# Minibinder substitutions against a Burkholderia vietnamiensis DUF2968 domain-containing protein

Target, the DUF2968 domain-containing protein: MATLSPEPPRADPDGHGTVDELIQRIHDTELVELRTTYNGNYGASLFFYPVQMAYYVALFQDKHFWRVIKTQDETRAEAVYVAFVQQTVALAQGEIRRSRLQAQQAVVERMIGWTQARARHLQADLSVAQTQQAKSQVRQQQMQAEIATLDAQNERARTQLRQMQSTVRALQWQVEGGAP

Starting minibinder: MTPEEALAAVGDPDFDVSGKSEAEIREYGRALFAEPDGEDNVEYFLAWLRLYQRWREQRARRRRR

Backbone model:
Amino acid sequence: MATLSPEPPRADPDGHGTVDELIQRIHDTELVELRTTYNGNYGASLFFYPVQMAYYVALFQDKHFWRVIKTQDETRAEAVYVAFVQQTVALAQGEIRRSRLQAQQAVVERMIGWTQARARHLQADLSVAQTQQAKSQVRQQQMQAEIATLDAQNERARTQLRQMQSTVRALQWQVEGGAP
Amino acid sequence: MTPEEALAAVGDPDFDVSGKSEAEIREYGRALFAEPDGEDNVEYFLAWLRLYQRWREQRARRRRR
Repeated sequence: MATLSPEPPRADPDGHGTVDELIQRIHDTELVELRTTYNGNYGASLFFYPVQMAYYVALFQDKHFWRVIKTQDETRAEAVYVAFVQQTVALAQGEIRRSRLQAQQAVVERMIGWTQARARHLQADLSVAQTQQAKSQVRQQQMQAEIATLDAQNERARTQLRQMQSTVRALQWQVEGGAP
Repeated sequence: MTPEEALAAVGDPDFDVSGKSEAEIREYGRALFAEPDGEDNVEYFLAWLRLYQRWREQRARRRRR
């Protein structure tokens, strides 16, 4: 039966047996670190404990041991270590992908904000321009109305002047030529 | 000693362990593991283990001379 697997190791049924055992080995000072690999917030370590001629292979995340496998078979220990390292690569790649997508989203959201601000500024500028154009049209209409009023007043004055001139000429004619 | 002083020492790969007794080296571990959850902290676990291994190796070298 195969004793090695690329799948993550499972915790003991009571949840902490082999992990707690590894932690206890630190206190007797015989434990030897052979290799450690880090990938992001994950890592794997291979330890040797000479008192029992045993290997511990540990997988950890965020500074906590997650899974530990104990074996006295060096070849199996090396294979499990390689599998744990491969698992840390896969886990770290998922986190990197998520972080990249989050950064991309943040960039797009900033671009939307800048574009909206620019649109608001342009709309404000357009509103001012439309208001000024409307004011200019009202002034032009008022000026045209004033011109029309003045034209009418001048026409009436000129008509009155012509009538007065006509009257004077008629009176002059009667004084000068109608004597008879 | 404080946990911060212990961590600074164990985190320095050039920290001079020559001439130190086993009791002195163990004090660094004791200080680190006295923190809440200190024994569960892999960073502390590895840092102290590496320091102790360096000390033991340097003692072995001195005895062979």

All structures and binding effects here are computed predictions, not measurements.

## Mutant 1

If the binder is given V42Q and L49Y, it is predicted to bind far worse. In the starting design's third helix, Val42 rests against target Phe60, Lys63, His64 and Phe65, and Leu49 against target Ile26, Leu31, Glu33 and Phe47. The mutant has no reliable docked structure. Larger, more polar side chains may fit these mostly hydrophobic patches poorly. The starting design remains the incumbent.

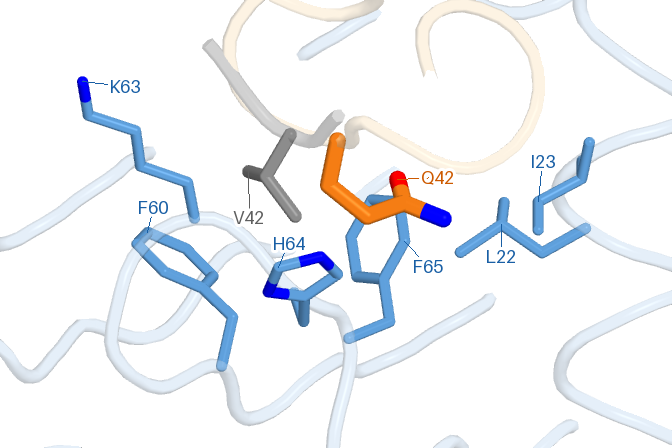
V42Q overlaid on the earlier pose near target Phe60, Lys63 and Phe65, with the old side chain gray, the new one orange and target residues blue. These views use one predicted model apiece and draw its polar contacts as dashes; the text follows the consensus of the predictions, so the two can differ.

## Mutant 2

With V42T and F45L applied, predicted binding is enhanced. Binder Thr42 keeps valine's branched shape and backbone hydrogen bond to target Lys63, while adding hydrogen bonds to the target backbone from Lys63 to Phe65. One helical turn along, Leu45 retains phenylalanine's contacts with target Ile26 and Phe65 but trades Leu22, Leu31 and Phe47 for Ile23 and His27. Binder Trp48 and the backbone of Glu39 also gain hydrogen bonds to that histidine. Either substitution could drive the gain, and both enter the incumbent.

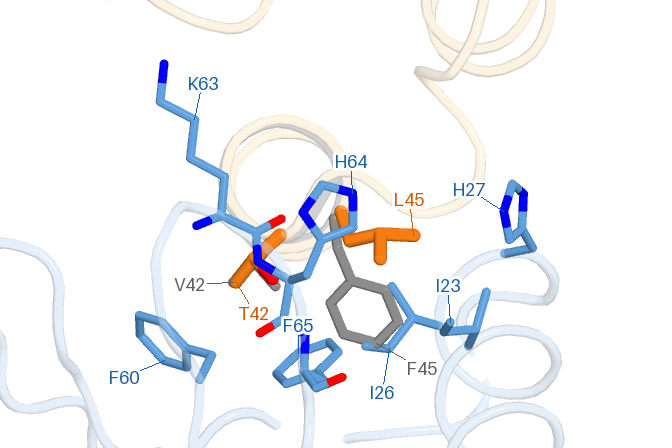
V42T and F45L with target Ile23, Ile26, His27, Lys63 and Phe65.

## Mutant 3

Combining R26Y, D40G and Y52L is computed to be strongly unfavorable for binding. In the incumbent, second-helix Arg26 hydrogen-bonds to target Thr29, third-helix Tyr52 leans on the same threonine, and loop Asp40 touches target Ile23. No dependable pose emerges for the mutant. Disturbing both partners of Thr29 while adding a flexible glycine may be too much.

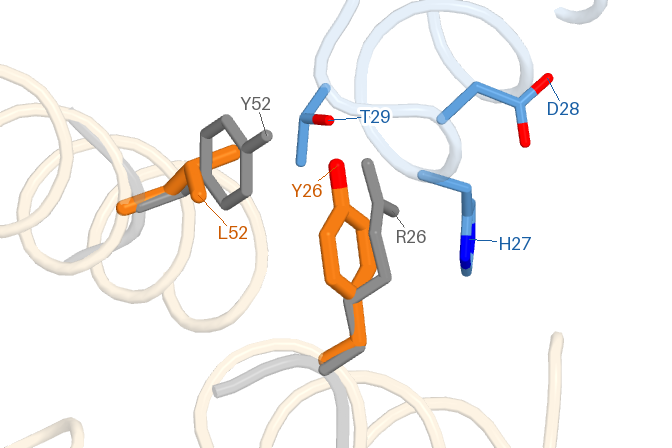
R26Y and Y52L superimposed on the earlier pose beside target His27, Asp28 and Thr29.

## Mutant 4

Given L49P and Y52F, the binder is expected to bind worse. Binder Pro49 reaches only target Ile26, whereas leucine also covered Leu31 and Phe47, and the hydrogen bond from binder Arg26 to target Thr29 disappears. Binder Phe52 still contacts Thr29. Proline, which is short and disrupts helical hydrogen bonding, is the likelier cause, though it is not tested alone.

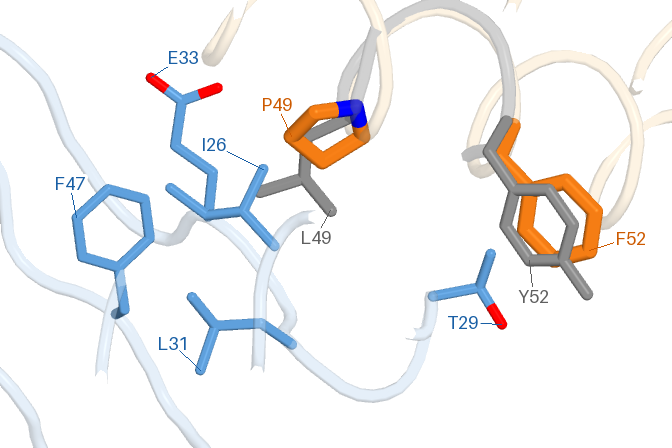
L49P and Y52F with target Ile26, Thr29, Leu31 and Phe47.

## Mutant 5

With T42W, L45N and Y52Q applied, modelled binding is sharply reduced. Binder Trp42 extends to target Tyr38 but lacks threonine's extra hydrogen bonds to the target backbone. Binder Asn45 hydrogen-bonds to target His27 yet loses Ile23, and binder Gln52 leaves target Thr29 for the backbone of Ile26. The new contacts apparently do not repay the lost ones, and a polar amide at position 45 probably suits its hydrophobic neighbors poorly.

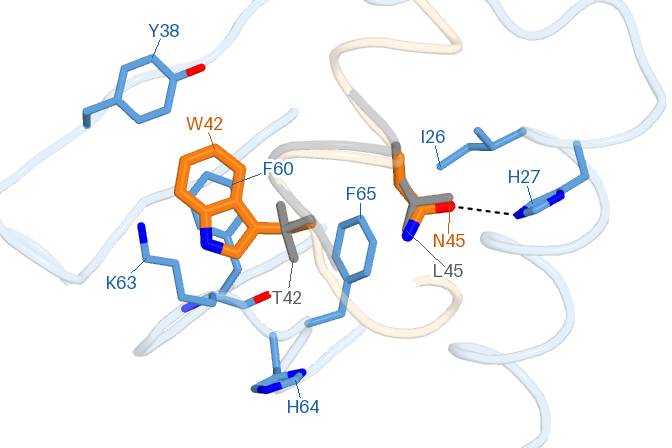
T42W and L45N with target Ile26, His27, Tyr38, Phe60 and Phe65.

## Mutant 6

The pair L46A and L49V is predicted to be very unfavorable for binding. The incumbent's Leu46 lies against target Phe47 and Phe60, and its Leu49 against target Ile26, Leu31 and Phe47. The mutant cannot be placed with confidence. Both replacements are still hydrophobic but shorter, suggesting that this surface needs leucine's reach.

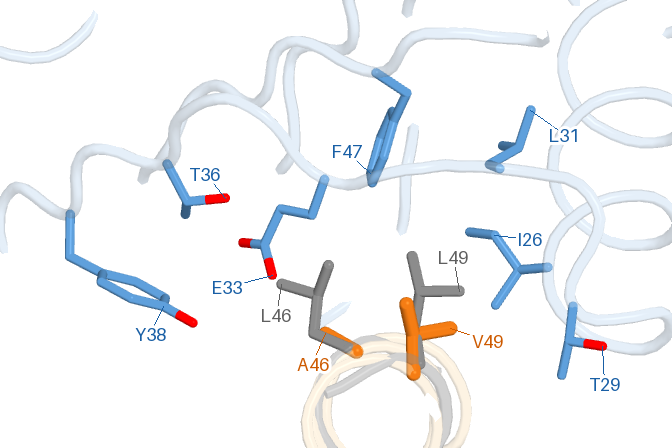
L46A and L49V laid onto the earlier pose near target Ile26, Leu31 and Phe47.

## Mutant 7

If the binder receives D40H, R50W and Q53R, it is expected to bind much worse. In the incumbent, third-helix Arg50 forms a salt bridge with target Glu33 and a hydrogen bond to Tyr38. Binder Asp40 touches target Ile23, while binder Gln53 only grazes target Val32 and Glu33. The mutant's placement is uncertain. Tryptophan cannot make the salt bridge, a plausible but unisolated cause.

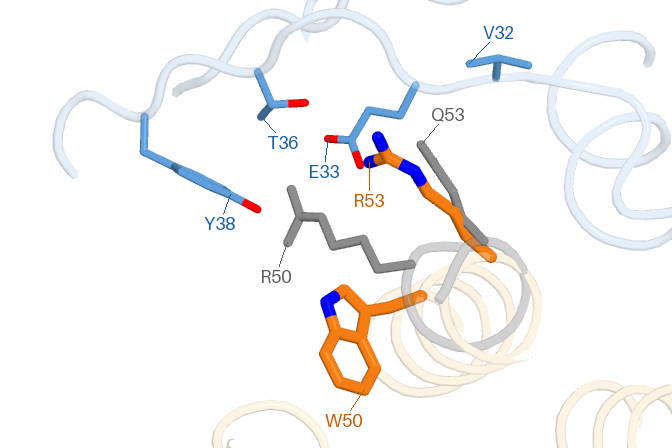
R50W and Q53R overlaid on the earlier pose beside target Val32, Glu33 and Tyr38.

## Mutant 8

With E43D, R56E and R59K applied, predicted binding is roughly maintained. All three lie in the binder's third helix. Asp43, though shorter than glutamate, preserves the salt bridge to target Lys63. Binder Glu56 loses arginine's faint contact with target Thr29, Leu31 and Val32, and position 59 makes no lasting contact either way. The helix end seems tolerant, but the incumbent is unchanged.

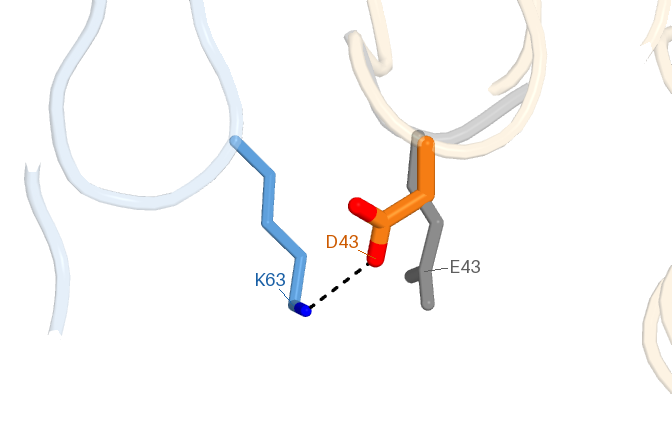
E43D beside target Lys63.

## Mutant 9

Together, E39M, N41D and Y52H are computed to be highly unfavorable for binding. The incumbent's loop residue Glu39 rests on target His27 and hydrogen-bonds to it through the backbone. Binder Asn41 brushes target Lys63, and binder Tyr52 covers target Thr29. No trustworthy complex results, and these contacts do not reveal which substitution is responsible.

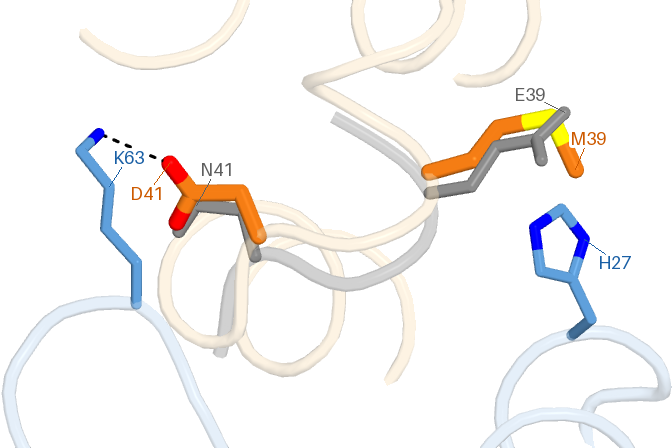
E39M and N41D placed on the earlier pose near target His27 and Lys63.

## Mutant 10

If the binder is given E35R, E39Q and N41S, it is predicted to bind better. All three sit in the loop before the third helix. Arg35, like the glutamate it replaces, has no stable target contact. Gln39 keeps the backbone hydrogen bond to target His27 without packing against it, and Ser41 skims target Lys63 as asparagine did. Binder Leu46 loses target Phe60. The contacts do not explain the gain, although a less negative loop might contribute. This mutant becomes the incumbent.

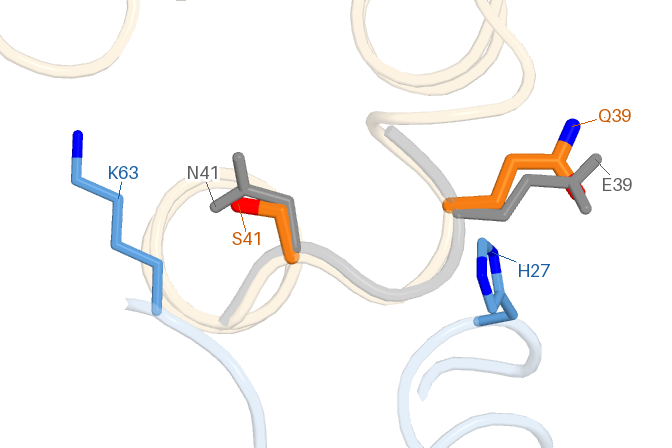
E39Q and N41S with target His27 and Lys63.

## Mutant 11

With R26H, D40Y and T42L applied, computed binding is greatly reduced. Binder Arg26 and Asp40 now touch the target only lightly, whereas Thr42 nestles against target Phe60, Lys63, His64 and Phe65 and hydrogen-bonds to the Lys63 backbone. The mutant finds no convincing pose. Leucine is larger than threonine and lacks its hydroxyl, so it may fit badly, though the bulky binder Tyr40 could also interfere.

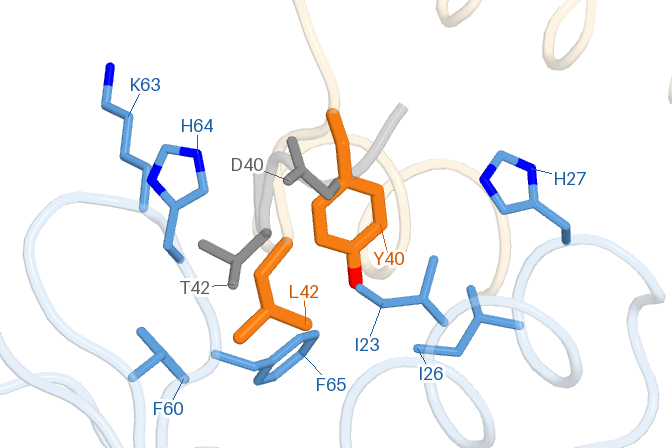
T42L and D40Y superimposed on the earlier pose near target Ile23, Phe60, Lys63 and Phe65.

## Mutant 12

The set T42Q, W48N and Q53M is predicted to be strongly unfavorable for binding. It replaces both the compact Thr42 and the binder's Trp48, which covers target His27 and Thr29 and hydrogen-bonds to the backbone of Ile26 and His27. Binder Gln53 is marginal to the interface. Docking is again unreliable, as in the earlier mutant with Gln42, but asparagine's inability to match the tryptophan ring may matter as much.

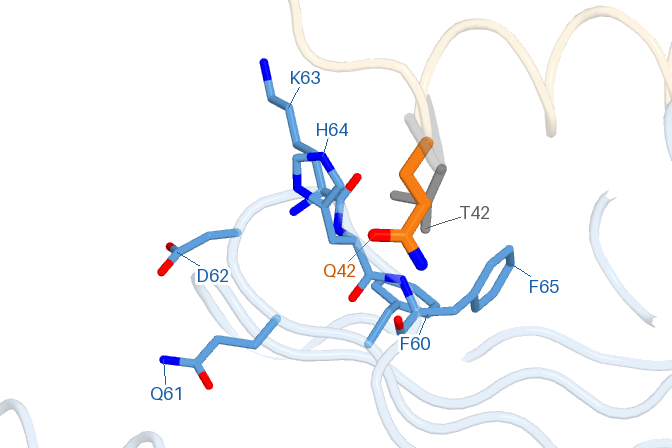
T42Q overlaid on the earlier pose beside target Phe60, Lys63, His64 and Phe65.

## Mutant 13

Given T42R, E43G and Q53F, the binder is expected to bind far worse. Arginine puts a long, positive side chain where binder Thr42 sits beside target Lys63, and glycine removes binder Glu43's salt bridge to that lysine. Position 53 previously made only glancing contact. No credible pose results, perhaps because of crowding and charge repulsion.

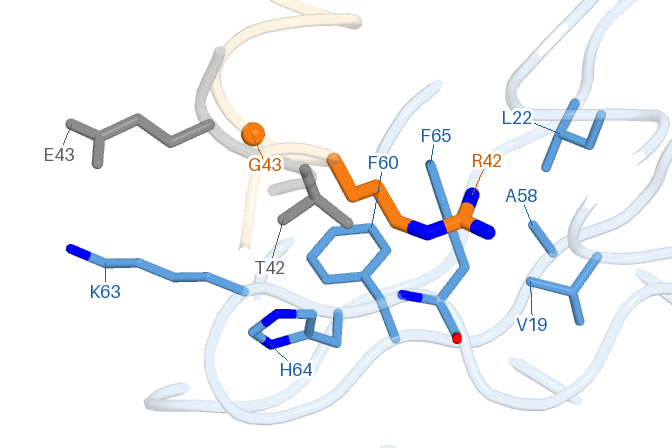
T42R and E43G laid onto the earlier pose near target Phe60, Lys63 and Phe65.

## Mutant 14

With L45Y, Y52M and R56I applied, modelled binding is heavily reduced. The incumbent's Leu45 fits among target Ile23, Ile26, His27 and Phe65, while its Tyr52 packs against target Thr29 and its Arg56 hydrogen-bonds to that residue's backbone. The mutant has no well-defined pose. Since the starting design accommodates Phe45, ring size alone is an unlikely explanation. Tyrosine's hydroxyl or a weakened hold on Thr29 may be responsible.

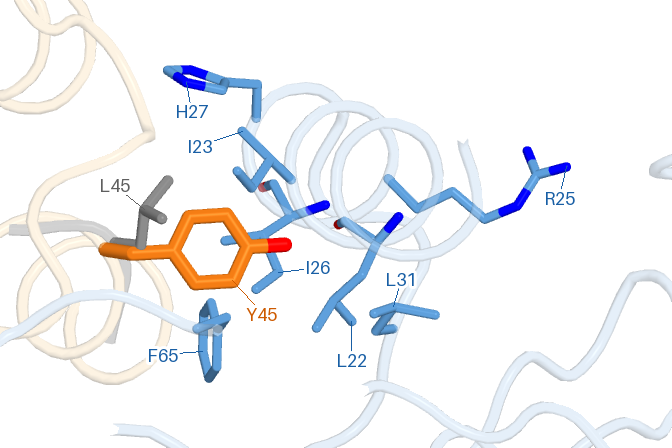
L45Y superimposed on the earlier pose among target Ile23, Ile26, His27 and Phe65.

## Mutant 15

The combination F33R, R50K and Y52F is computed to be very unfavorable for binding. In the binder's second helix, Arg33 keeps phenylalanine's contact with target His27 and adds a hydrogen bond, while binder Phe52 still touches target Thr29. Binder Lys50 retains the salt bridge to target Glu33 but loses arginine's packing there and its hydrogen bond to Tyr38. Charge alone may not suffice at position 50, though these modest changes do not fully explain so large a drop.

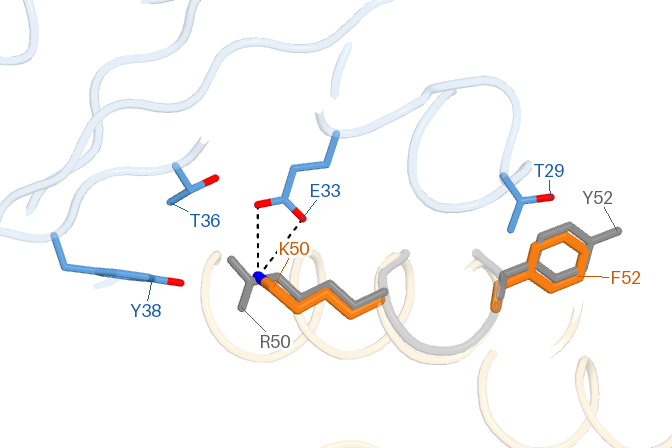
R50K and Y52F with target Thr29, Glu33 and Tyr38.

## What the target favors

Mutant 10 is the best design. It carries E35R, E39Q, N41S, V42T and F45L, has a confidently modelled interface, and is predicted to bind far better than the starting design.

Final minibinder: MTPEEALAAVGDPDFDVSGKSEAEIREYGRALFARPDGQDSTEYLLAWLRLYQRWREQRARRRRR

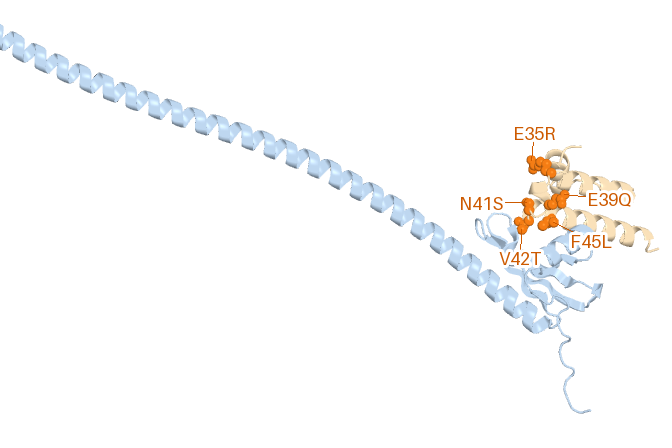
The final complex, with the target pale blue, the binder pale orange and side chains that differ from the start as orange spheres.

Every mutant combines substitutions, so preferences at single positions are inferences. The predictions favor an interface carried by the binder's third helix. Position 42 suits a small, branched residue, with threonine able to hydrogen-bond to the target backbone at Lys63. Leucines at 45, 46 and 49 cover the hydrophobic surface formed by target Ile23, Ile26, Leu31, Phe47 and Phe65.

Around this core, the predictions favor an acidic residue at 43 for target Lys63, arginine at 50 for target Glu33 and Tyr38, and tryptophan at 48 and tyrosine at 52 for target His27 and Thr29. The binder's Phe33 and the backbone of its Gln39 also engage His27, and a less acidic loop may help. Positions 56 and 59 appear more forgiving.

The predictions disfavor larger side chains at 42, polar groups at 45, shorter residues at 46 and 49, proline within the helix, and replacing the binder's Arg50.